Substitutions in a helical minibinder against GrpE

The starting design is a 72-residue minibinder made of two helices joined by a loop. Both helices lie against a helical surface of the target, protein GrpE from unclassified Candidatus Dependentiae.

Starting design: MSEEDKQRILNSVRGIKEMLEELGSGVKDILKMLENKPDLEEVKKAIEIIADKFDDYIEKLEKLEKAIEELN

Target: MINDQENNINNEQDNVKQDNNVQVDNCKIELDSIKNQLLRVNADFDNFKKRVSKERSEWEDLARFAVIEDILPIFDDFERAVELSKSSVDEKNKSWIDGFEIIYKNFKKMLDALNVKEVDCSGDFNPEFHEALMQVESESHKTGEIVLVLNKGYALNGKVIRHARVSVAK

Predicted starting complex, target first:
């Protein structure tokens, strides 16, 4: 009549019955060996997952690097606007100036959360971190010292996103 | 690029976009406070430019998200 069973690989029936003590013992030994092999494969897979996860972190940092580089000009403009607003401080302006300062502080917090650090400009010129736009005479600086910071530089995780643009003493 | 790598990059871009949207929204709130202060027009114009730059870059991030979603 109708044969409703799917014609099939009969491998599933191999596990239905266990029969005598000798075959049960051999099956237990083989199952223990397979269990140990699975434990080793699982450990190897976990180690592989950890290595891949570390590499993905590096890719994520590269993506952040590109996006942050584009954000920094907006942050520059924001800092200049904050400085401009401080020239208008009086009692009637305090509310919006305080509000603007809070937003600026939150912008800085965003950069900090992304591990963006300002490049140190307090010492000698270093081409790894600084770009010299001009050399100036300064009696208060040694040759090669940074005199003025024209634009701030920034780094992400130790890698320079944008060099600080500086003037350097002759 | 794997689908997991694509999703991690998408999540990072979305996180930055959301933070920029909050900042830009705050800047627009400041602009609203300045609507009734005509003696501060120069400051208002400077802040308007910043608000526009936030909007422009947020739009670029939205296009970037879309482009990343379509990667094979």
């Amino acid at each position: 009549m109708i044969n409703d069973q799917e014609n099939n690989i009969n491998n599933e029936q191999d596990n239905v019955k266990q029969d005598n003590n000798v075959q049960v013992d051999n099956c237990k030994i083989e199952l223990d060996s397979i269990k140990n092999q699975l434990l080793r494969v699982n450990a190897d897979f976990d180690n592989f997952k950890k290595r891949v996860s570390k590499e993905r972190s590096e890719w994520e940092d590269l993506a952040r690097f590109a996006v942050i580089e584009d954000i920094l000009p907006i942050f520059d403009d924001f800092e200049r606007a904050v400085e401009l607003s401080k020239s208008s401080v009086d009692e009637k302006n305090k509310s919006w100036i305080d509000g603007f300062e809070i937003i600026y502080k939150n912008f800085k917090k965003m950069l900090d959360a992304l591990n963006v650090k300002e490049v140190d400009c307090s010492g000698d010129f270093n081409p790894e971190f600084h770009e010299a736009l001009m050399q100036v005479e300064s009696e208060s600086h040694k040759t090669g010292e940074i005199v003025l910071v024209l634009n701030k530089g920034y780094a992400l995780n130790g890698k320079v996103i944008r060099h600080a643009r500086v003037s350097v003493a002759k | 690029m794997s689908e997991e790598d694509k999703q991690r990059i998408l999540n990072s871009v979305r996180g930055i976009k959301e933070m920029l949207e909050e900042l830009g929204s705050g800047v627009k709130d400041i602009l609203k406070m300045l609507e009734n202060k005509p003696d501060l027009e120069e400051v208002k114009k400077a802040i308007e430019i910043i608000a526009d730059k936030f909007d422009d870059y947020i739009e670029k991030l939205e296009k970037l998200e879309k482009a990343i979603e379509e990667l094979n």

The binder's first helix runs from target Arg56 and Trp59, past Val67 and Met110, to Trp96, where the loop sits. The second helix returns along target Leu84, Phe78, Ile74 and Asp70. Every structure and effect described here comes from computational prediction, and none has been confirmed by experiment. Each candidate is built on and compared with the reference, the best design so far, which is initially the starting design.

Substituting D5E and I9V, early in the first helix, increases predicted affinity. Binder Asp5 forms a salt bridge with target Arg56 and touches Trp59, while the longer Glu5 rests against both without the bridge. Binder Ile9 only grazes target Ala63, whereas Val9 meets Trp59 and Glu60. Binder Met1 also gains contact with the tryptophan. Better packing around this ring may be the reason, though neither substitution can be credited alone. Both enter the reference.

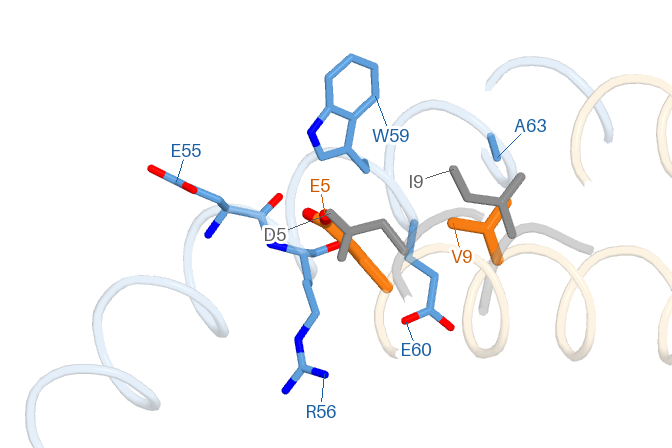
D5E and I9V near target Arg56, Trp59 and Glu60, with old side chains in gray, new ones in orange and target residues in blue. Each close-up shows one of several predicted models, with close polar atoms joined by dashes; only those that persist from model to model count as bonds in the text.

The candidate with M1T and L61V shows a large decrease in predicted affinity. At the binder's N-terminus, threonine loses the contact methionine makes with target Trp59. In the second helix, Val61 hardly reaches target Val67, which leucine covers, and binder Val43 also leaves target Leu84. Either shortened side chain could be responsible, and neither is kept.

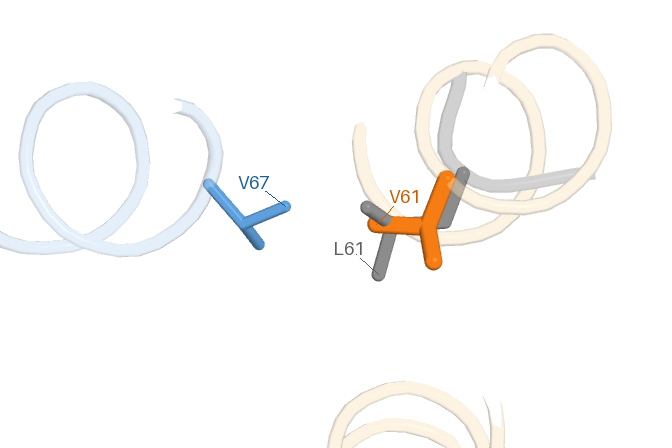
L61V beside target Val67.

With I47V and F54Y in the second helix, predicted affinity decreases sharply. In the reference, binder Ile47 touches target Phe100, and binder Phe54 sits among target Ile74, Phe78 and Phe107. The candidate cannot be placed reliably, so its contacts are unknown. Burying a tyrosine hydroxyl among nonpolar groups may be costly, but so may trimming the isoleucine.

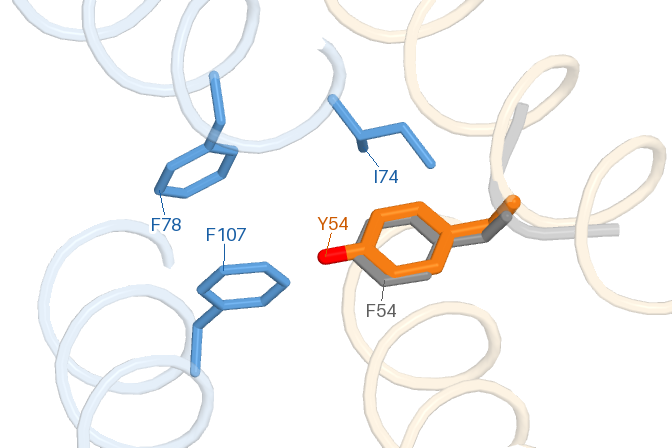
F54Y with target Ile74, Phe78 and Phe107.

M33L, near the end of the first helix, greatly decreases predicted affinity. Methionine lies against target Ser95 and Trp96, while leucine touches target Trp96 and Ile34. Binder Met19 now meets target Phe45, and binder Glu22 approaches the similarly charged target Asp44. These new partners lie outside the original site, suggesting a rearrangement of the modelled complex. The reference keeps methionine.

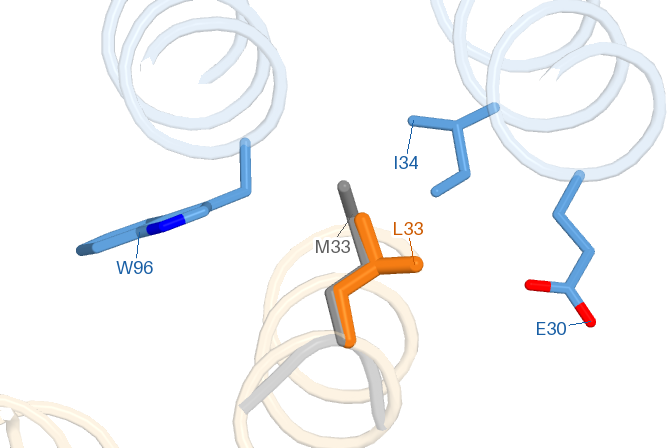
M33L with target Glu30, Ile34 and Trp96, the old binder overlaid on the new pose.

G26Y in the first helix produces a steep decrease in predicted affinity. Binder Gly26 just brushes target Ile103, and the tyrosine candidate has no dependable binding geometry. A plausible reading is that the helices pass too closely here to admit a large ring.

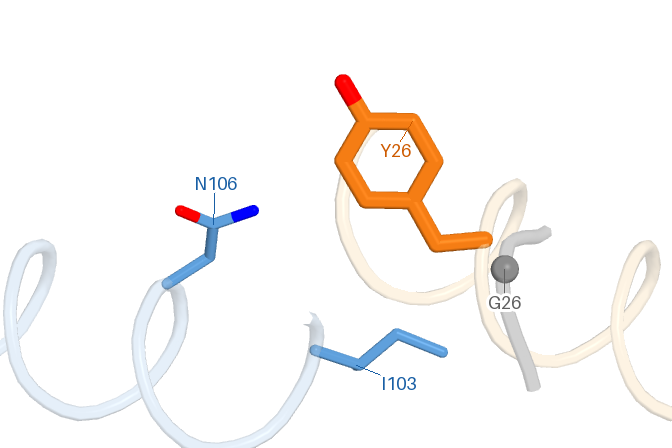
G26Y near target Ile103 and Asn106.

For E42K, at the start of the second helix, predicted affinity increases. Glutamate has no stable target contact, but lysine lies against target Leu84. Lysine carries its charge at the end of four methylene groups, and this nonpolar stretch probably extends the packing at the edge of the interface. This candidate becomes the reference.

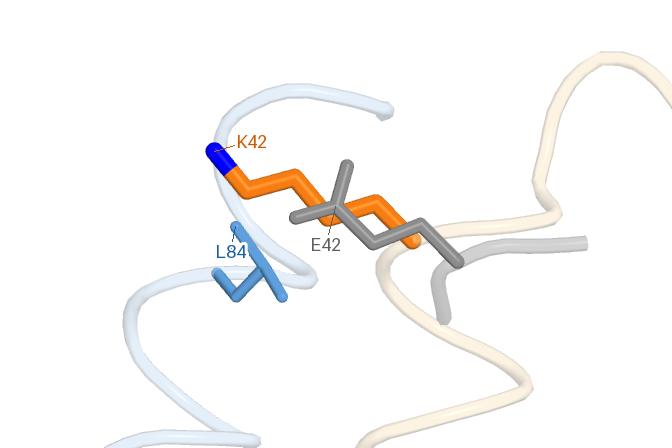
E42K beside target Leu84.

The loop substitution D39E decreases predicted affinity by a wide margin. Neither side chain makes a lasting contact with the target. Elsewhere, binder Val27 gains target Ile103 and binder Val43 loses target Leu84. These shifts do not readily explain so large an effect. Asp39 stays in the binder.

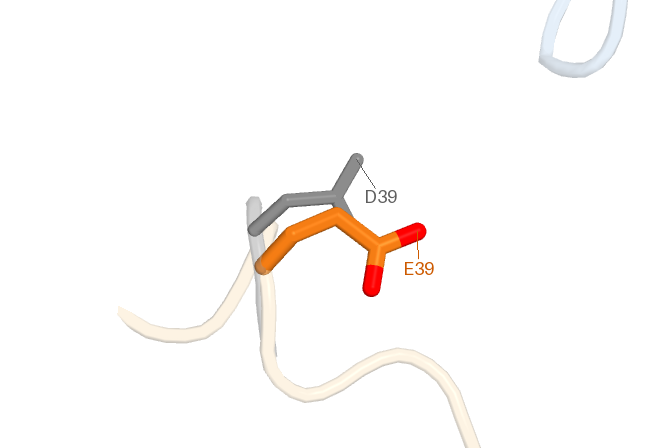
D39E, with no target residue near enough to be drawn.

When R8V is made in the first helix, predicted affinity decreases strongly. Binder Arg8 touches target Arg56 despite their shared positive charge. Valine removes that pairing and contacts target Arg56 and Glu60, while binder Ser12 loses target Glu60. New contacts from binder Glu5 to target Trp59 and from binder Leu40 to target Asn93 do not compensate. The cause is unclear, but removing an apparent repulsion evidently need not help.

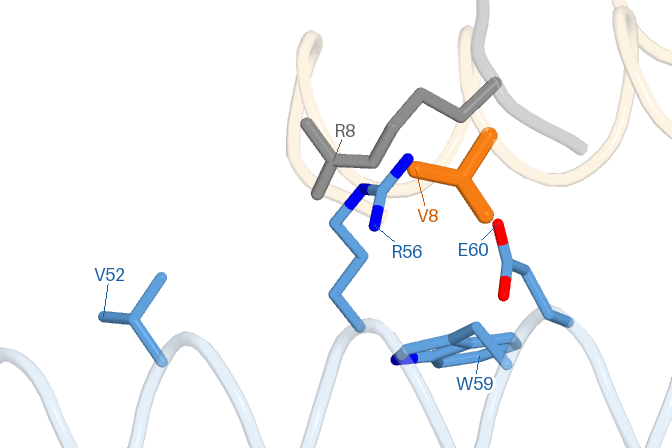
R8V with target Val52, Arg56, Trp59 and Glu60.

L40K, in the loop, brings a large decrease in predicted affinity. Leucine rests on target Trp96, whereas lysine instead forms a hydrogen bond to the backbone of target Ser88. Binder Lys37 gains contact with the tryptophan, and binder Ser12 loses target Glu60. A hydrogen bond that competes with water is probably a poor exchange for leucine against an aromatic ring.

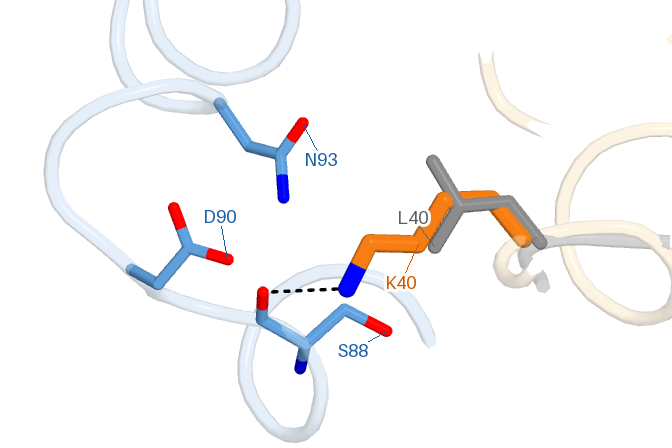
L40K with target Ser88, Asp90 and Asn93, the old binder overlaid on the new pose.

Combining V27A in the first helix with V43L in the second decreases predicted affinity severely. In the reference, binder Val27 contacts target Phe78, and binder Val43 fits against target Leu84 and Trp96. The candidate's placement is uncertain. Alanine may leave a gap or leucine may crowd its neighbours, and the two effects cannot be separated.

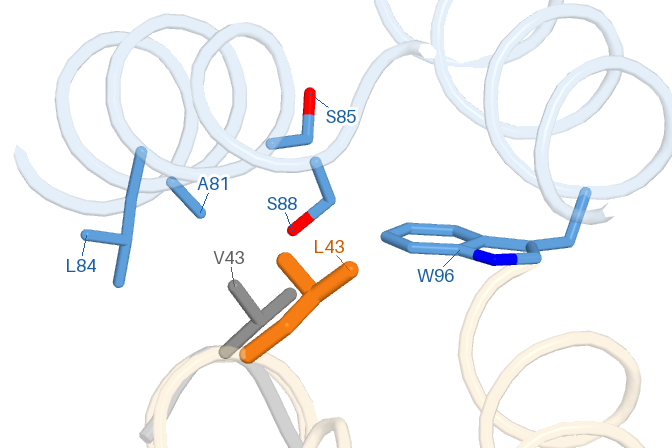
V43L with target Leu84, Ser85 and Trp96, the candidate overlaid on the earlier design's pose.

With L20I, midway along the first helix, predicted affinity decreases greatly. Leucine spans target Ile71 and Met110, but isoleucine retains only Ile71. The two side chains are the same size, so the likely issue is shape: isoleucine branches next to the backbone and carries less bulk at its tip.

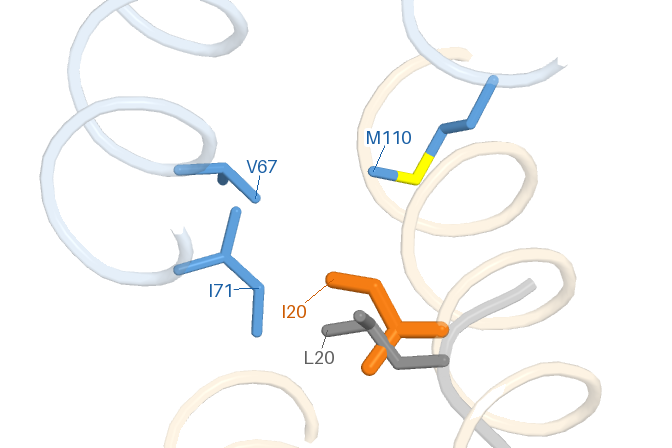
L20I with target Val67, Ile71 and Met110.

The first-helix pair V13M and L23I sharply decreases predicted affinity. Binder Val13 makes only glancing contact with target Ala63, while binder Leu23 lies against target Asn106 and Phe107. No trustworthy arrangement emerges for the candidate. Added length at position 13 or altered branching at 23 could each disturb the fit.

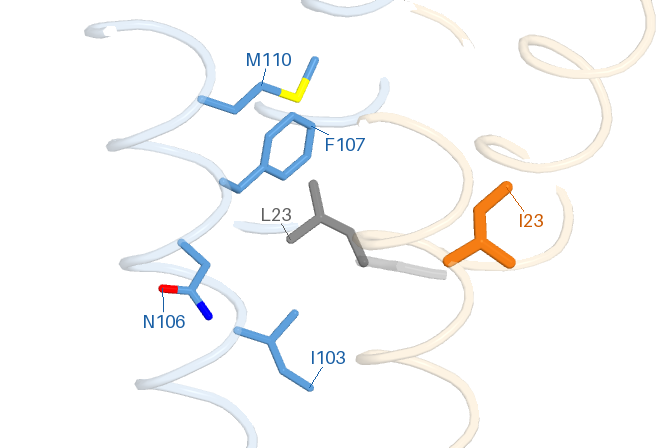
L23I with target Ile103, Asn106, Phe107 and Met110, the candidate overlaid on the earlier design's pose.

I30F, further along the same helix, decreases predicted affinity. Isoleucine sits over target Gly99, Phe100 and Ile103. Phenylalanine keeps the latter two but trades Gly99 for Trp96, and binder Met33 loses target Ser95. Although contacts appear elsewhere, including a hydrogen bond from binder Asp39 to target Asn93, the ring seems to suit the shallow hollow over the glycine less well.

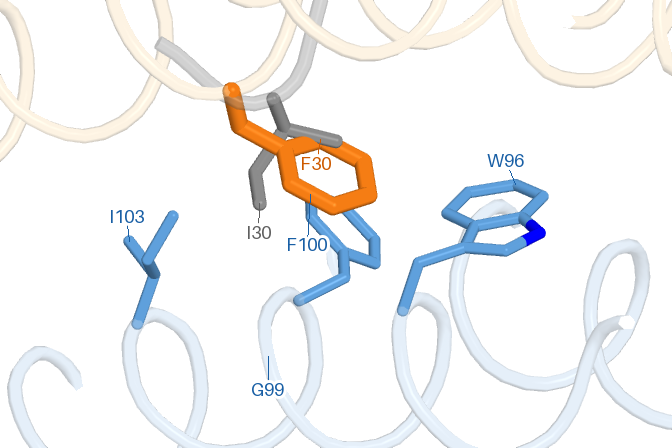
I30F with target Trp96, Gly99, Phe100 and Ile103.

For L23V on its own, predicted affinity decreases. Valine still touches target Phe107 but no longer reaches Asn106. Binder Val43 also loses target Leu84, while binder Leu40 gains target Asn93. Both candidates with a beta-branched residue at position 23 fare worse, consistent with a preference for leucine's shape, though only this one isolates the position. The reference is unchanged.

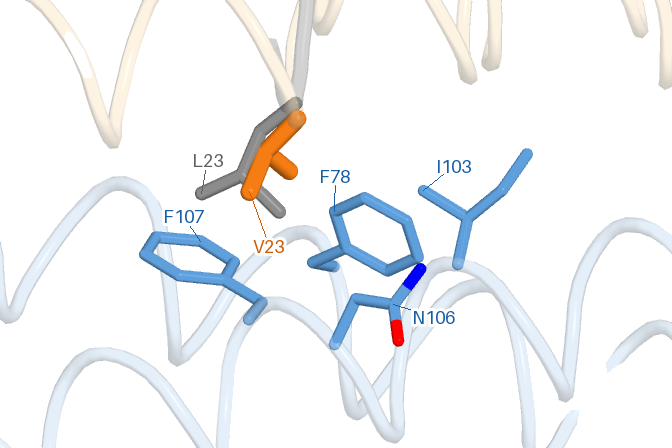
L23V with target Phe78, Asn106 and Phe107, the old binder overlaid on the new pose.

Y57E, in the second helix, increases predicted affinity. Tyrosine lies against target Val67, Asp70 and Ile71 and forms a hydrogen bond to the Val67 backbone. Glutamate gives up that bond, contacts target Ile71 and Ile74, and sits near the negative charge of Asp70. Binder Ser12 also loses target Glu60. The slimmer side chain may let the helix settle better, but the contacts offer no clear explanation. The substitution is carried forward.

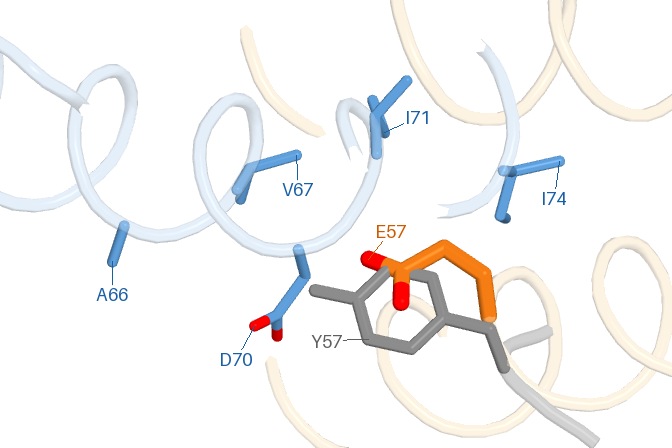
Y57E with target Val67, Asp70, Ile71 and Ile74.

The best design overall carries D5E, I9V, E42K and Y57E. Its predicted affinity is far higher than that of the starting design, and its interface is modelled with confidence.

Final design: MSEEEKQRVLNSVRGIKEMLEELGSGVKDILKMLENKPDLEKVKKAIEIIADKFDDEIEKLEKLEKAIEELN

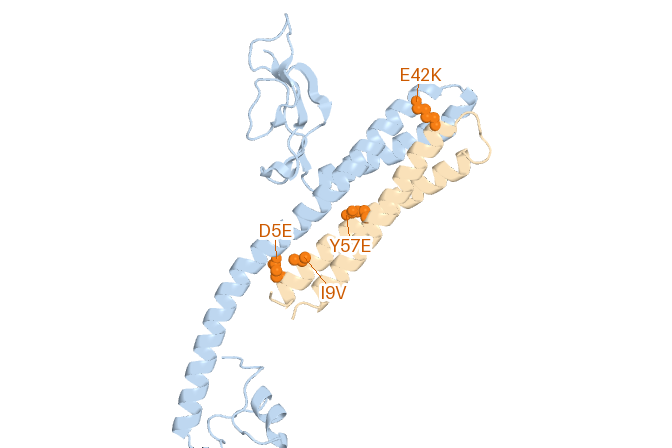
The whole final complex, with the target in pale blue, the binder in pale orange and side chains that differ from the start as orange spheres.

Against this target, the predictions favor a closely fitted hydrophobic face. On the binder's first helix, that means Leu20 across target Ile71 and Met110, Leu23 against target Asn106 and Phe107, and Ile30 over target Gly99. Target Trp96 is best served by flexible methionine at binder position 33 and nonpolar leucine at 40. Binder Val27, Val43, Ile47, Phe54 and Leu61 extend this face and appear worth keeping, although the evidence for them comes from paired substitutions.

At the binder's margins, the predictions favor Glu5 together with Val9 near target Arg56 and Trp59, Lys42 against target Leu84, and Glu57 beside target Ile71 and Ile74, with binder Arg8 and Asp39 retained. Long charged side chains can thus contribute packing at the rim. The changes to avoid are aromatic bulk at binder positions 26 and 30, beta branching at 20 and 23, and lysine at 40, since the central fit tolerates even conservative substitutions poorly in these predictions.